# Side-chain swaps in a nanobody against a bacterial HEPN domain-containing protein

The target, a bacterial HEPN domain-containing protein: MLAKDKDWARGYAKQALSDLDAREILVRGNAEKCHRLHFHQMAAEKMCKAYLTVANGHENVKKIHAYVARNLPIIARQFYSVKNDNNEISRWEISEIKRLSREIEILAPACDHGDLRKDNSEYPWQDGNGKIQTPCEYKFSNINDGSRAITRLIRLIREASEYYSR

The starting nanobody, numbered sequentially along the chain: QVQLQESGGGLVQAGGSLRLSCAASGRTSNIVQMAWFRQTPGKEREFVAAIILLDGSTLYADSVKGRLTISRGNAKNTVSLQMNVLKPDDTAVYYCAALRLTKRDFYHYWGQGTQVTVSS

This is the structural model for those sequences.
């Protein structure tokens, strides 16, 4: 790994930790769900970029989006295996991480085709009925951000980011 | 503490195929990922493909998708890169890499490289 790649990975990991701290402030302040989810998504993406920078080098990471749905389950399995003396994450828990990783990935606006992603946490979008949905008024019913599963996922992101920030 | 040995490089005509192999030896516990990178003179090392040893999941650079395939070998901590429909632009030194995670830190290990030359 190039020396500058280690610095880039640390940068992504430290920024992910900062995004999680901001999320905690927003949760304590009862901020709108879009904001809490937005910082969750940003932290997850940056942690994935830290991992990919370690694994693949930064030059390749800056040109691709870190796919949370693809990478977070991989990171979870690797990290739990290393950290917990092979006391492995259960099949049920990894299945939940896969599902939640997809739900979190959707929160980012995707501009590849000029269209904003349905259910993103940042920008208005037009739904299938032609109505303009605005994130600050949207329920995000697909994600229960107070659930035990989300709480465990936040802890995973924090712990992995701490690991890669070294 | 981890040694990586590449093999299978050489000279091939455009449109041809090669299969590269890499074996890890030494302190191989907790190797979680193995990968191939390539480098041409004067350029930075370029990611090609990676495989997660635990479940066989793969990642590819966009420039090689569909032509190059990484897979686990039969021996533990062994990977191969099947390279098909080779082009002159694929000419490079190909390096095997391993990512090892421990409770304290992560480590990257590199092989010495194997030359692949694709003639037109």
């Amino acid at each position: 790994m190039l020396a500058k790649d280690k610095d880039w990975a640390r940068g992504y990991a430290k920024q992910a930790l900062s995004d999680l701290d901001a999320r905690e402030i927003l949760v304590r302040g009862n901020a709108e769900k879009c904001h809490r989810l937005h910082f969750h998504q940003m932290a997850a993406e940056k942690m994935c970029k830290a991992y990919l920078t370690v694994a693949n080098g930064h030059e390749n990471v800056k040109k691709i989006h870190a796919y949370v749905a693809r990478n977070l389950p991989i990171i979870a399995r690797q990290f739990y295996s290393v950290k917990n003396d092979n006391n492995e994450i259960s099949r049920w828990e990894i299945s939940e991480i896969k599902r939640l990783s997809r739900e979190i990935e959707i929160l980012a606006p995707a501009c590849d085709h000029g269209d904003l992603r349905k259910d993103n946490s940042e920008y208005p979008w037009q739904d299938g009925n032609g109505k303009i949905q605005t994130p600050c008024e949207y329920k995000f019913s697909n994600i229960n951000d107070g659930s035990r599963a989300i709480t465990r996922l936040i802890r995973l992101i924090r712990e992995a980011s701490e690991y890669y920030s070294r | 503490q981890v040694q990586l040995q590449e093999s299978g490089g050489g000279l091939v005509q455009a449109g041809g195929s090669l299969r590269l192999s890499c074996a890890a030896s030494g302190r191989t516990s907790n190797i979680v990922q193995m990968a191939w990178f390539r480098q041409t003179p004067g350029k930075e090392r370029e990611f090609v493909a990676a495989i997660i040893l635990l479940d066989g999941s793969t990642l590819y650079a966009d420039s090689v998708k569909g032509r190059l395939t990484i897979s686990r070998g039969n021996a533990k901590n062994t990977v191969s890169l099947q390279m098909n429909v080779l082009k002159p632009d694929d000419t490079a030194v190909y390096y095997c890499a391993a990512l090892r995670l421990t409770k304290r830190d992560f480590y990257h290990y590199w092989g010495q490289g194997t030359q692949v030359t694709v003639s037109s």

All structures and outcomes here were computed, and none has been tested by experiment.

1. Leu101Phe changed a residue in the binder's CDR3 loop that lay against the target's Val82 and Tyr163. Predicted binding was essentially unaffected. The ring kept both partners and reached target Gln78 and Phe79, while binder Lys103 settled against Val82. The site apparently had room for a larger hydrophobe without rewarding it, and the starting design remained the baseline.

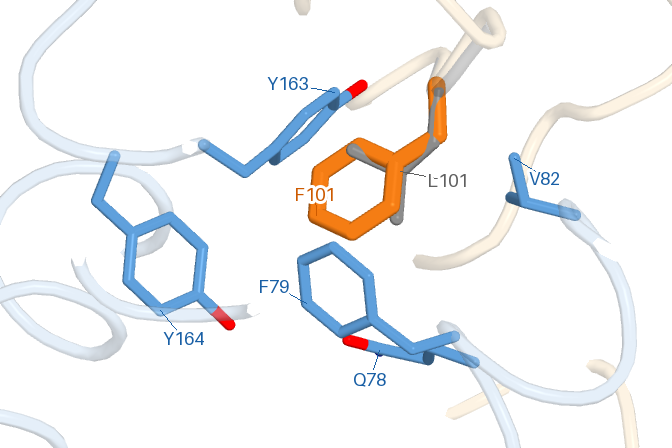
Leu101Phe beside target Gln78, Phe79, Val82 and Tyr163, with the old side chain gray, the new one orange and target residues blue. These views use one predicted model apiece and draw its polar contacts as dashes; the text follows the consensus of the predictions, so the two can differ.

2. Ala50Gln/Leu99Ser paired a CDR2 residue that grazed target Asn56 with a CDR3 leucine resting on target Val54 and Ala55. Against the baseline, this variant lost heavily on predicted affinity and could not be docked reliably. Serine may have left the small greasy patch uncovered, or glutamine may have crowded the interface.

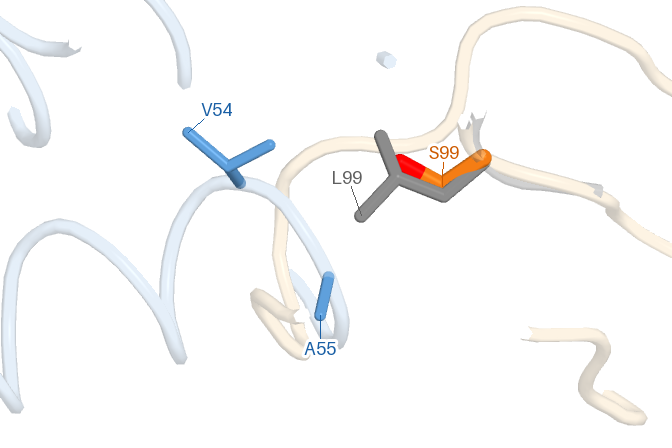
Leu99Ser with target Val54 and Ala55, the variant overlaid on the earlier pose.

3. Leu101Gln/Lys103Val replaced the leucine over target Val82 and Tyr163, along with a lysine that formed a salt bridge to target Asp85 and a backbone hydrogen bond to Arg166. The modelled interface was much less stable, with no dependable binding mode. Putting an amide on a hydrophobic surface and removing a charge pair could each have contributed.

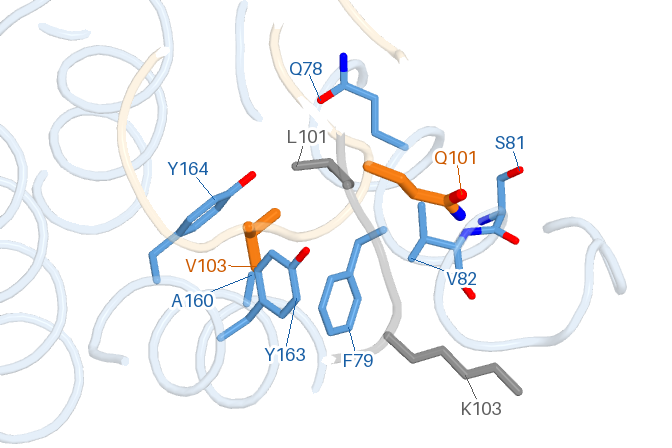
Leu101Gln/Lys103Val near target Phe79, Val82 and Tyr163, overlaid on the earlier pose.

4. Gln33Trp/Lys103Asp/Arg104Tyr altered a CDR1 glutamine hydrogen-bonded to target Tyr51 and the CDR3 residues making backbone bonds to target Arg166, including the lysine paired with Asp85. These swaps greatly weakened predicted binding and left the nanobody's position uncertain. Tryptophan may have been too bulky, and Asp103 would have faced a like charge, but the effects could not be separated.

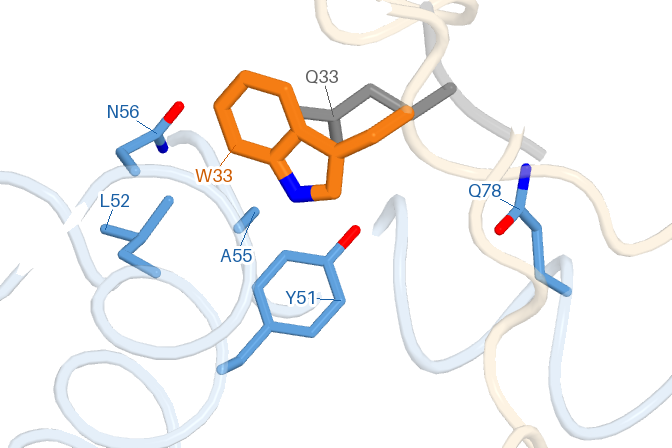
Gln33Trp among target Tyr51, Ala55, Asn56 and Gln78.

5. Leu59Asn/Arg104Thr/His108Phe involved a CDR2 leucine that brushed target Leu52, Asn56, Arg70 and Asn71, the arginine bonded to target Arg166, and a CDR3 histidine that touched target Met1 and hydrogen-bonded to the Val54 backbone. Predicted binding improved greatly, and this became the baseline. Asn59 stayed lightly in touch with Asn56 and Arg70, and Thr104 kept the backbone bond, although Lys103 lost its own. Phe108 held Met1 without the hydrogen bond. Less positive charge near Arg166, a greasier partner for methionine and a polar residue near Arg70 were all plausible contributors.

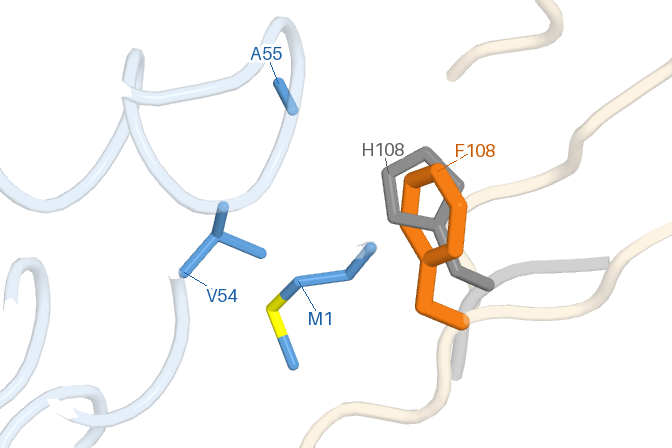
His108Phe next to target Met1, Val54 and Ala55.

6. Thr104Arg/Phe108Asp restored arginine at the backbone link to target Arg166 and put an acid in place of the ring on target Met1. The variant fell far behind the baseline in predicted affinity, and no credible complex emerged. Since the starting design had docked with Arg104, I suspected mainly the carboxylate beside methionine, though it was not tested alone.

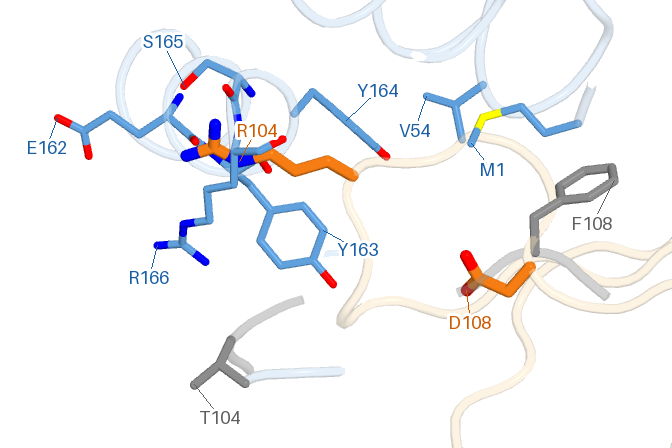
Thr104Arg/Phe108Asp with target Met1, Val54 and Arg166, overlaid on the earlier pose.

7. Leu101Ile/Phe106Ile changed two CDR3 hydrophobes. In this baseline, Leu101 touched target Gln78, Val82 and Tyr163, while Phe106 nestled among Met1, Val54, Tyr163 and Tyr164 and made a backbone bond to Tyr163. The interface was predicted to be far less stable, and its geometry could not be pinned down. Both replacements were still greasy, which suggested that shape mattered at one or both sites.

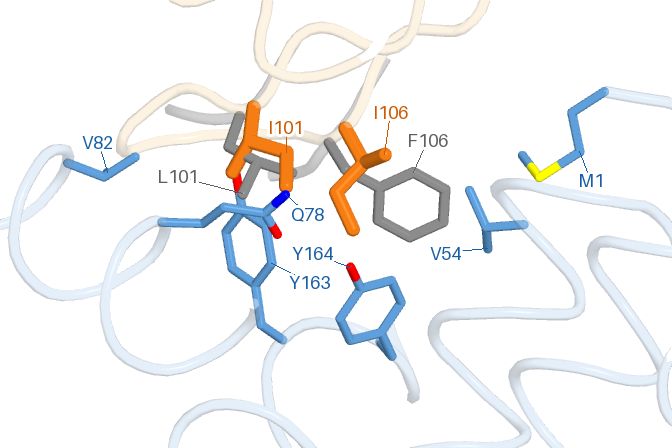
Leu101Ile/Phe106Ile amid target Met1, Val54, Val82, Tyr163 and Tyr164.

8. Phe106Pro changed only the ring seated among target Met1, Val54, Tyr163 and Tyr164. It sharply weakened predicted binding. Proline still touched the tyrosines but lost Met1, Val54 and the backbone bond to Tyr163. Binder Asn30 gained target Val82, while framework Phe37 came away from target Asn56. Proline was probably too small to span the pocket, and it also has no backbone NH to donate.

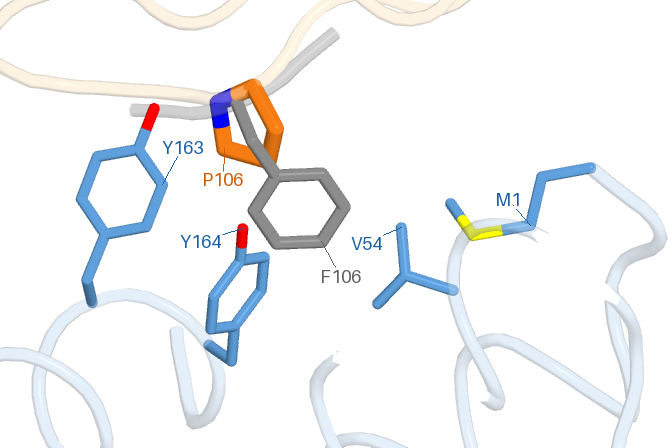
Phe106Pro with target Met1, Val54, Tyr163 and Tyr164.

9. Leu101Tyr/Phe106Leu put a ring at the position facing target Gln78, Val82 and Tyr163, and removed the one between Met1, Val54 and the tyrosines. Computed binding suffered badly, and the nanobody found no convincing placement. Position 101 had accepted phenylalanine earlier, so Leu106 seemed the likelier cause, although the tyrosine's hydroxyl could not be excluded.

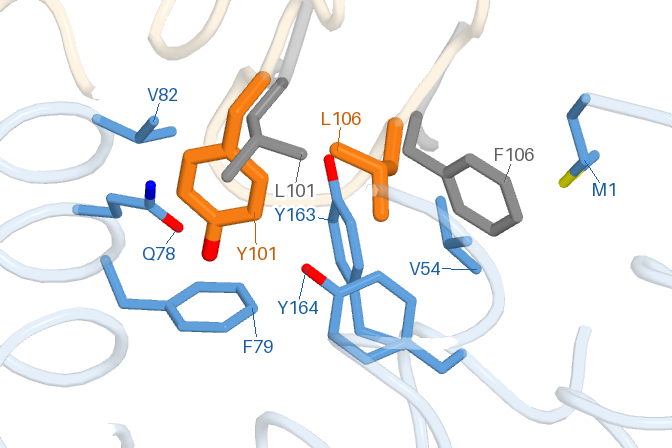
Leu101Tyr/Phe106Leu near target Met1, Val54, Val82, Tyr163 and Tyr164, overlaid on the earlier pose.

10. Leu99Gln exchanged the leucine covering target Val54 and Ala55 for a polar side chain of similar size. It lost to the baseline by a wide margin in predicted affinity, with no trustworthy docking. This single swap suggested that the patch needed a nonpolar cover, which also fit the earlier variant carrying Ser99.

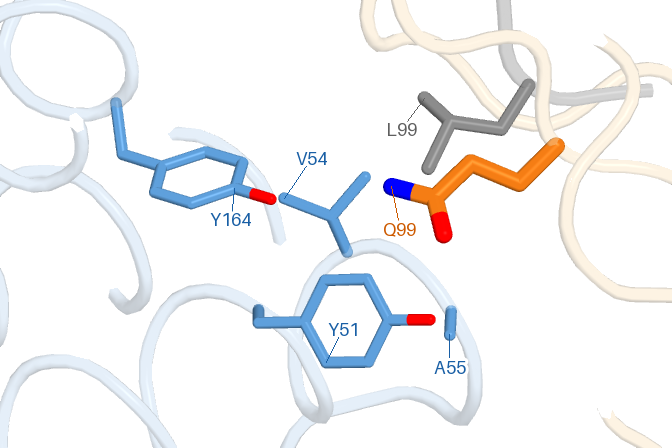
Leu99Gln beside target Tyr51, Val54, Ala55 and Tyr164.

11. Thr104Asp introduced a negative charge where the binder made a backbone hydrogen bond to target Arg166. The modelled interface was more stable, and the swap was carried into the baseline. The same bond persisted and no salt bridge appeared, so the contacts alone did not explain the gain. Longer-range attraction to Arg166 would fit the progression from arginine through threonine to aspartate.

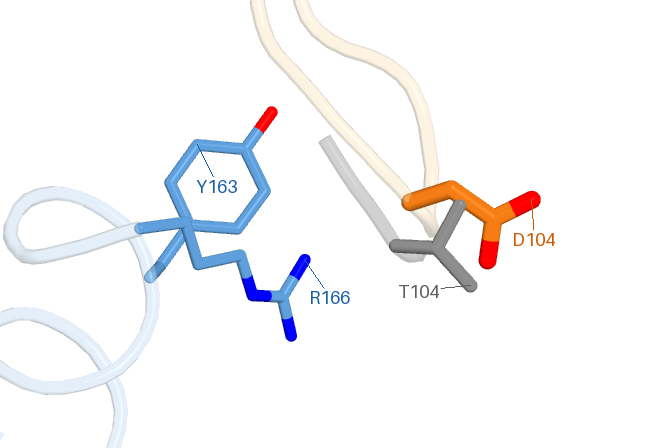
Thr104Asp with target Tyr163 and Arg166.

12. Phe108Ile replaced the ring against target Met1 with a branched aliphatic group. This weakened predicted binding, and Phe108 stayed. Isoleucine nevertheless touched both Met1 and Val54, binder Leu101 picked up target Val82, and Lys103 bridged to target Asp85. The added contacts did not account for the loss; perhaps a flat phenyl face simply suited the methionine better.

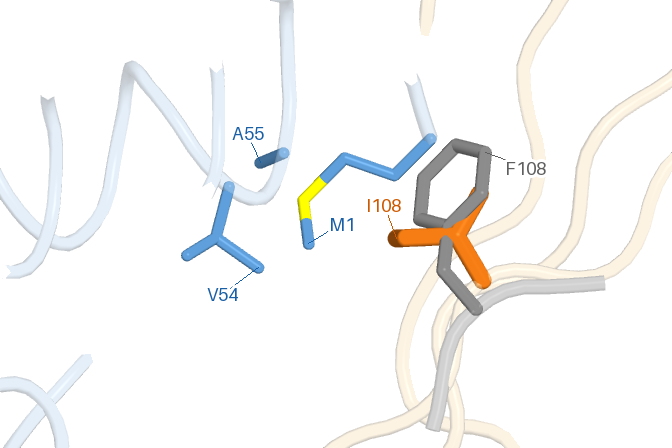
Phe108Ile against target Met1, Val54 and Ala55.

13. Asn30Leu/Phe106Gln combined a CDR1 residue that only skimmed target Asn86 with the phenylalanine held by Met1, Val54, Tyr163 and Tyr164. Predicted binding suffered severely, leaving no well-defined complex. Leu30 was not tested separately, but a polar amide in that hydrophobic pocket was the more obvious liability, in keeping with the other replacements of Phe106.

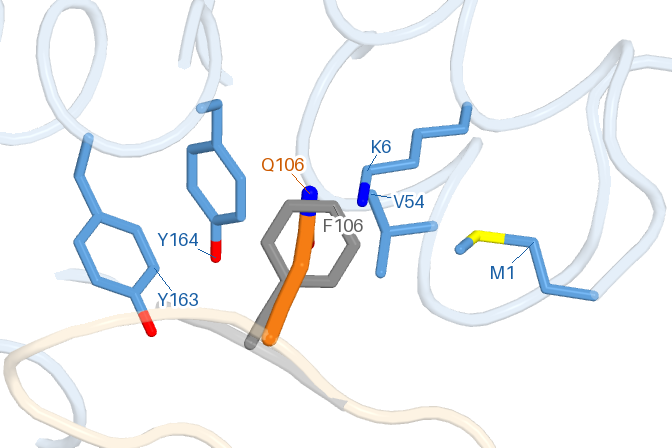
Phe106Gln among target Met1, Val54, Tyr163 and Tyr164.

14. Ile52Thr/Asp105Tyr changed a CDR2 residue leaning on target Ile74 and a CDR3 residue with a backbone bond to target Tyr163. The variant beat the baseline on predicted affinity and replaced it. Both contacts survived. Binder Gln33 gained target Ala55 while giving up a hydrogen bond to Asn56, and binder Leu54 and Asp55 closed on target Gln78 and Arg77, respectively. Leu101 drew away from Gln78. The smaller threonine may have let CDR2 sit closer, but neither swap could be credited alone.

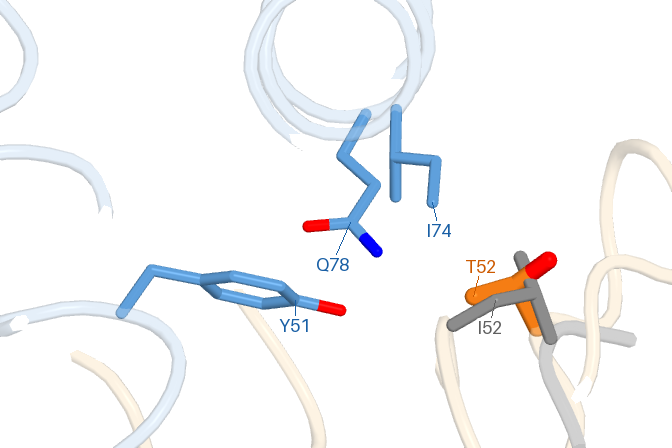
Ile52Thr with target Tyr51, Ile74 and Gln78.

15. Thr58Arg placed a long, positive side chain on a CDR2 residue that made a backbone hydrogen bond to target Arg70. The predicted interface was much less stable, and the swap was dropped. The nanobody shifted, Arg58 found no lasting partner, and binder Asn59 lost its own hydrogen bond to Arg70. Repulsion between the arginines, or the extra bulk, may have dislodged this edge.

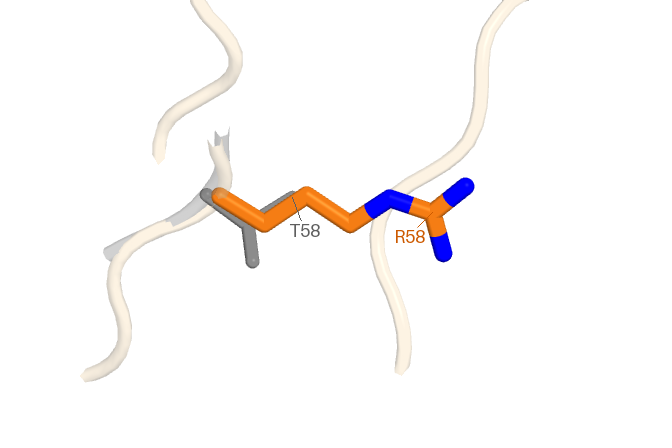
Thr58Arg, with the old binder overlaid on the new pose and no target residue near enough to draw.

The best design was variant 14, which differed from the start by Ile52Thr/Leu59Asn/Arg104Asp/Asp105Tyr/His108Phe. It had a confidently modelled interface and was predicted to bind far better than the starting nanobody.

Its sequence: QVQLQESGGGLVQAGGSLRLSCAASGRTSNIVQMAWFRQTPGKEREFVAAITLLDGSTNYADSVKGRLTISRGNAKNTVSLQMNVLKPDDTAVYYCAALRLTKDYFYFYWGQGTQVTVSS

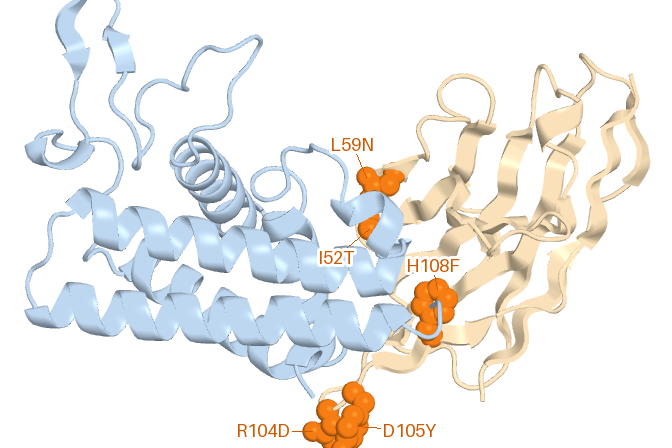
The final complex, with the target pale blue, the binder pale orange and the side chains that differ from the start as orange spheres.

The predictions favored a hydrophobic CDR3 core. Binder Phe106 filled the pocket formed by target Met1, Val54, Tyr163 and Tyr164, and every variant lacking it fared far worse. Leu99 covered target Val54 and Ala55, position 101 accepted leucine or phenylalanine over Val82 and Tyr163, and position 108 preferred phenylalanine to isoleucine against Met1. Backbone bonds tied binder residues 102, 105 and 106 to target Tyr163, and residue 104, best as aspartate, to Arg166.

Around that core, the favored design was more polar. Binder Gln33 hydrogen-bonded to target Tyr51, Asp55 paired with Arg77, Thr58 and Asn59 held Arg70, and the small Thr52 met Ile74. Framework Phe37 and Phe47 rested against target Asn56, and Trp110 against Met1. The predictions argued against polar residues at binder position 99, giving up the ring at 106, and positive charge at 58 or, more tentatively, 104, where the binder faced the target's own arginines.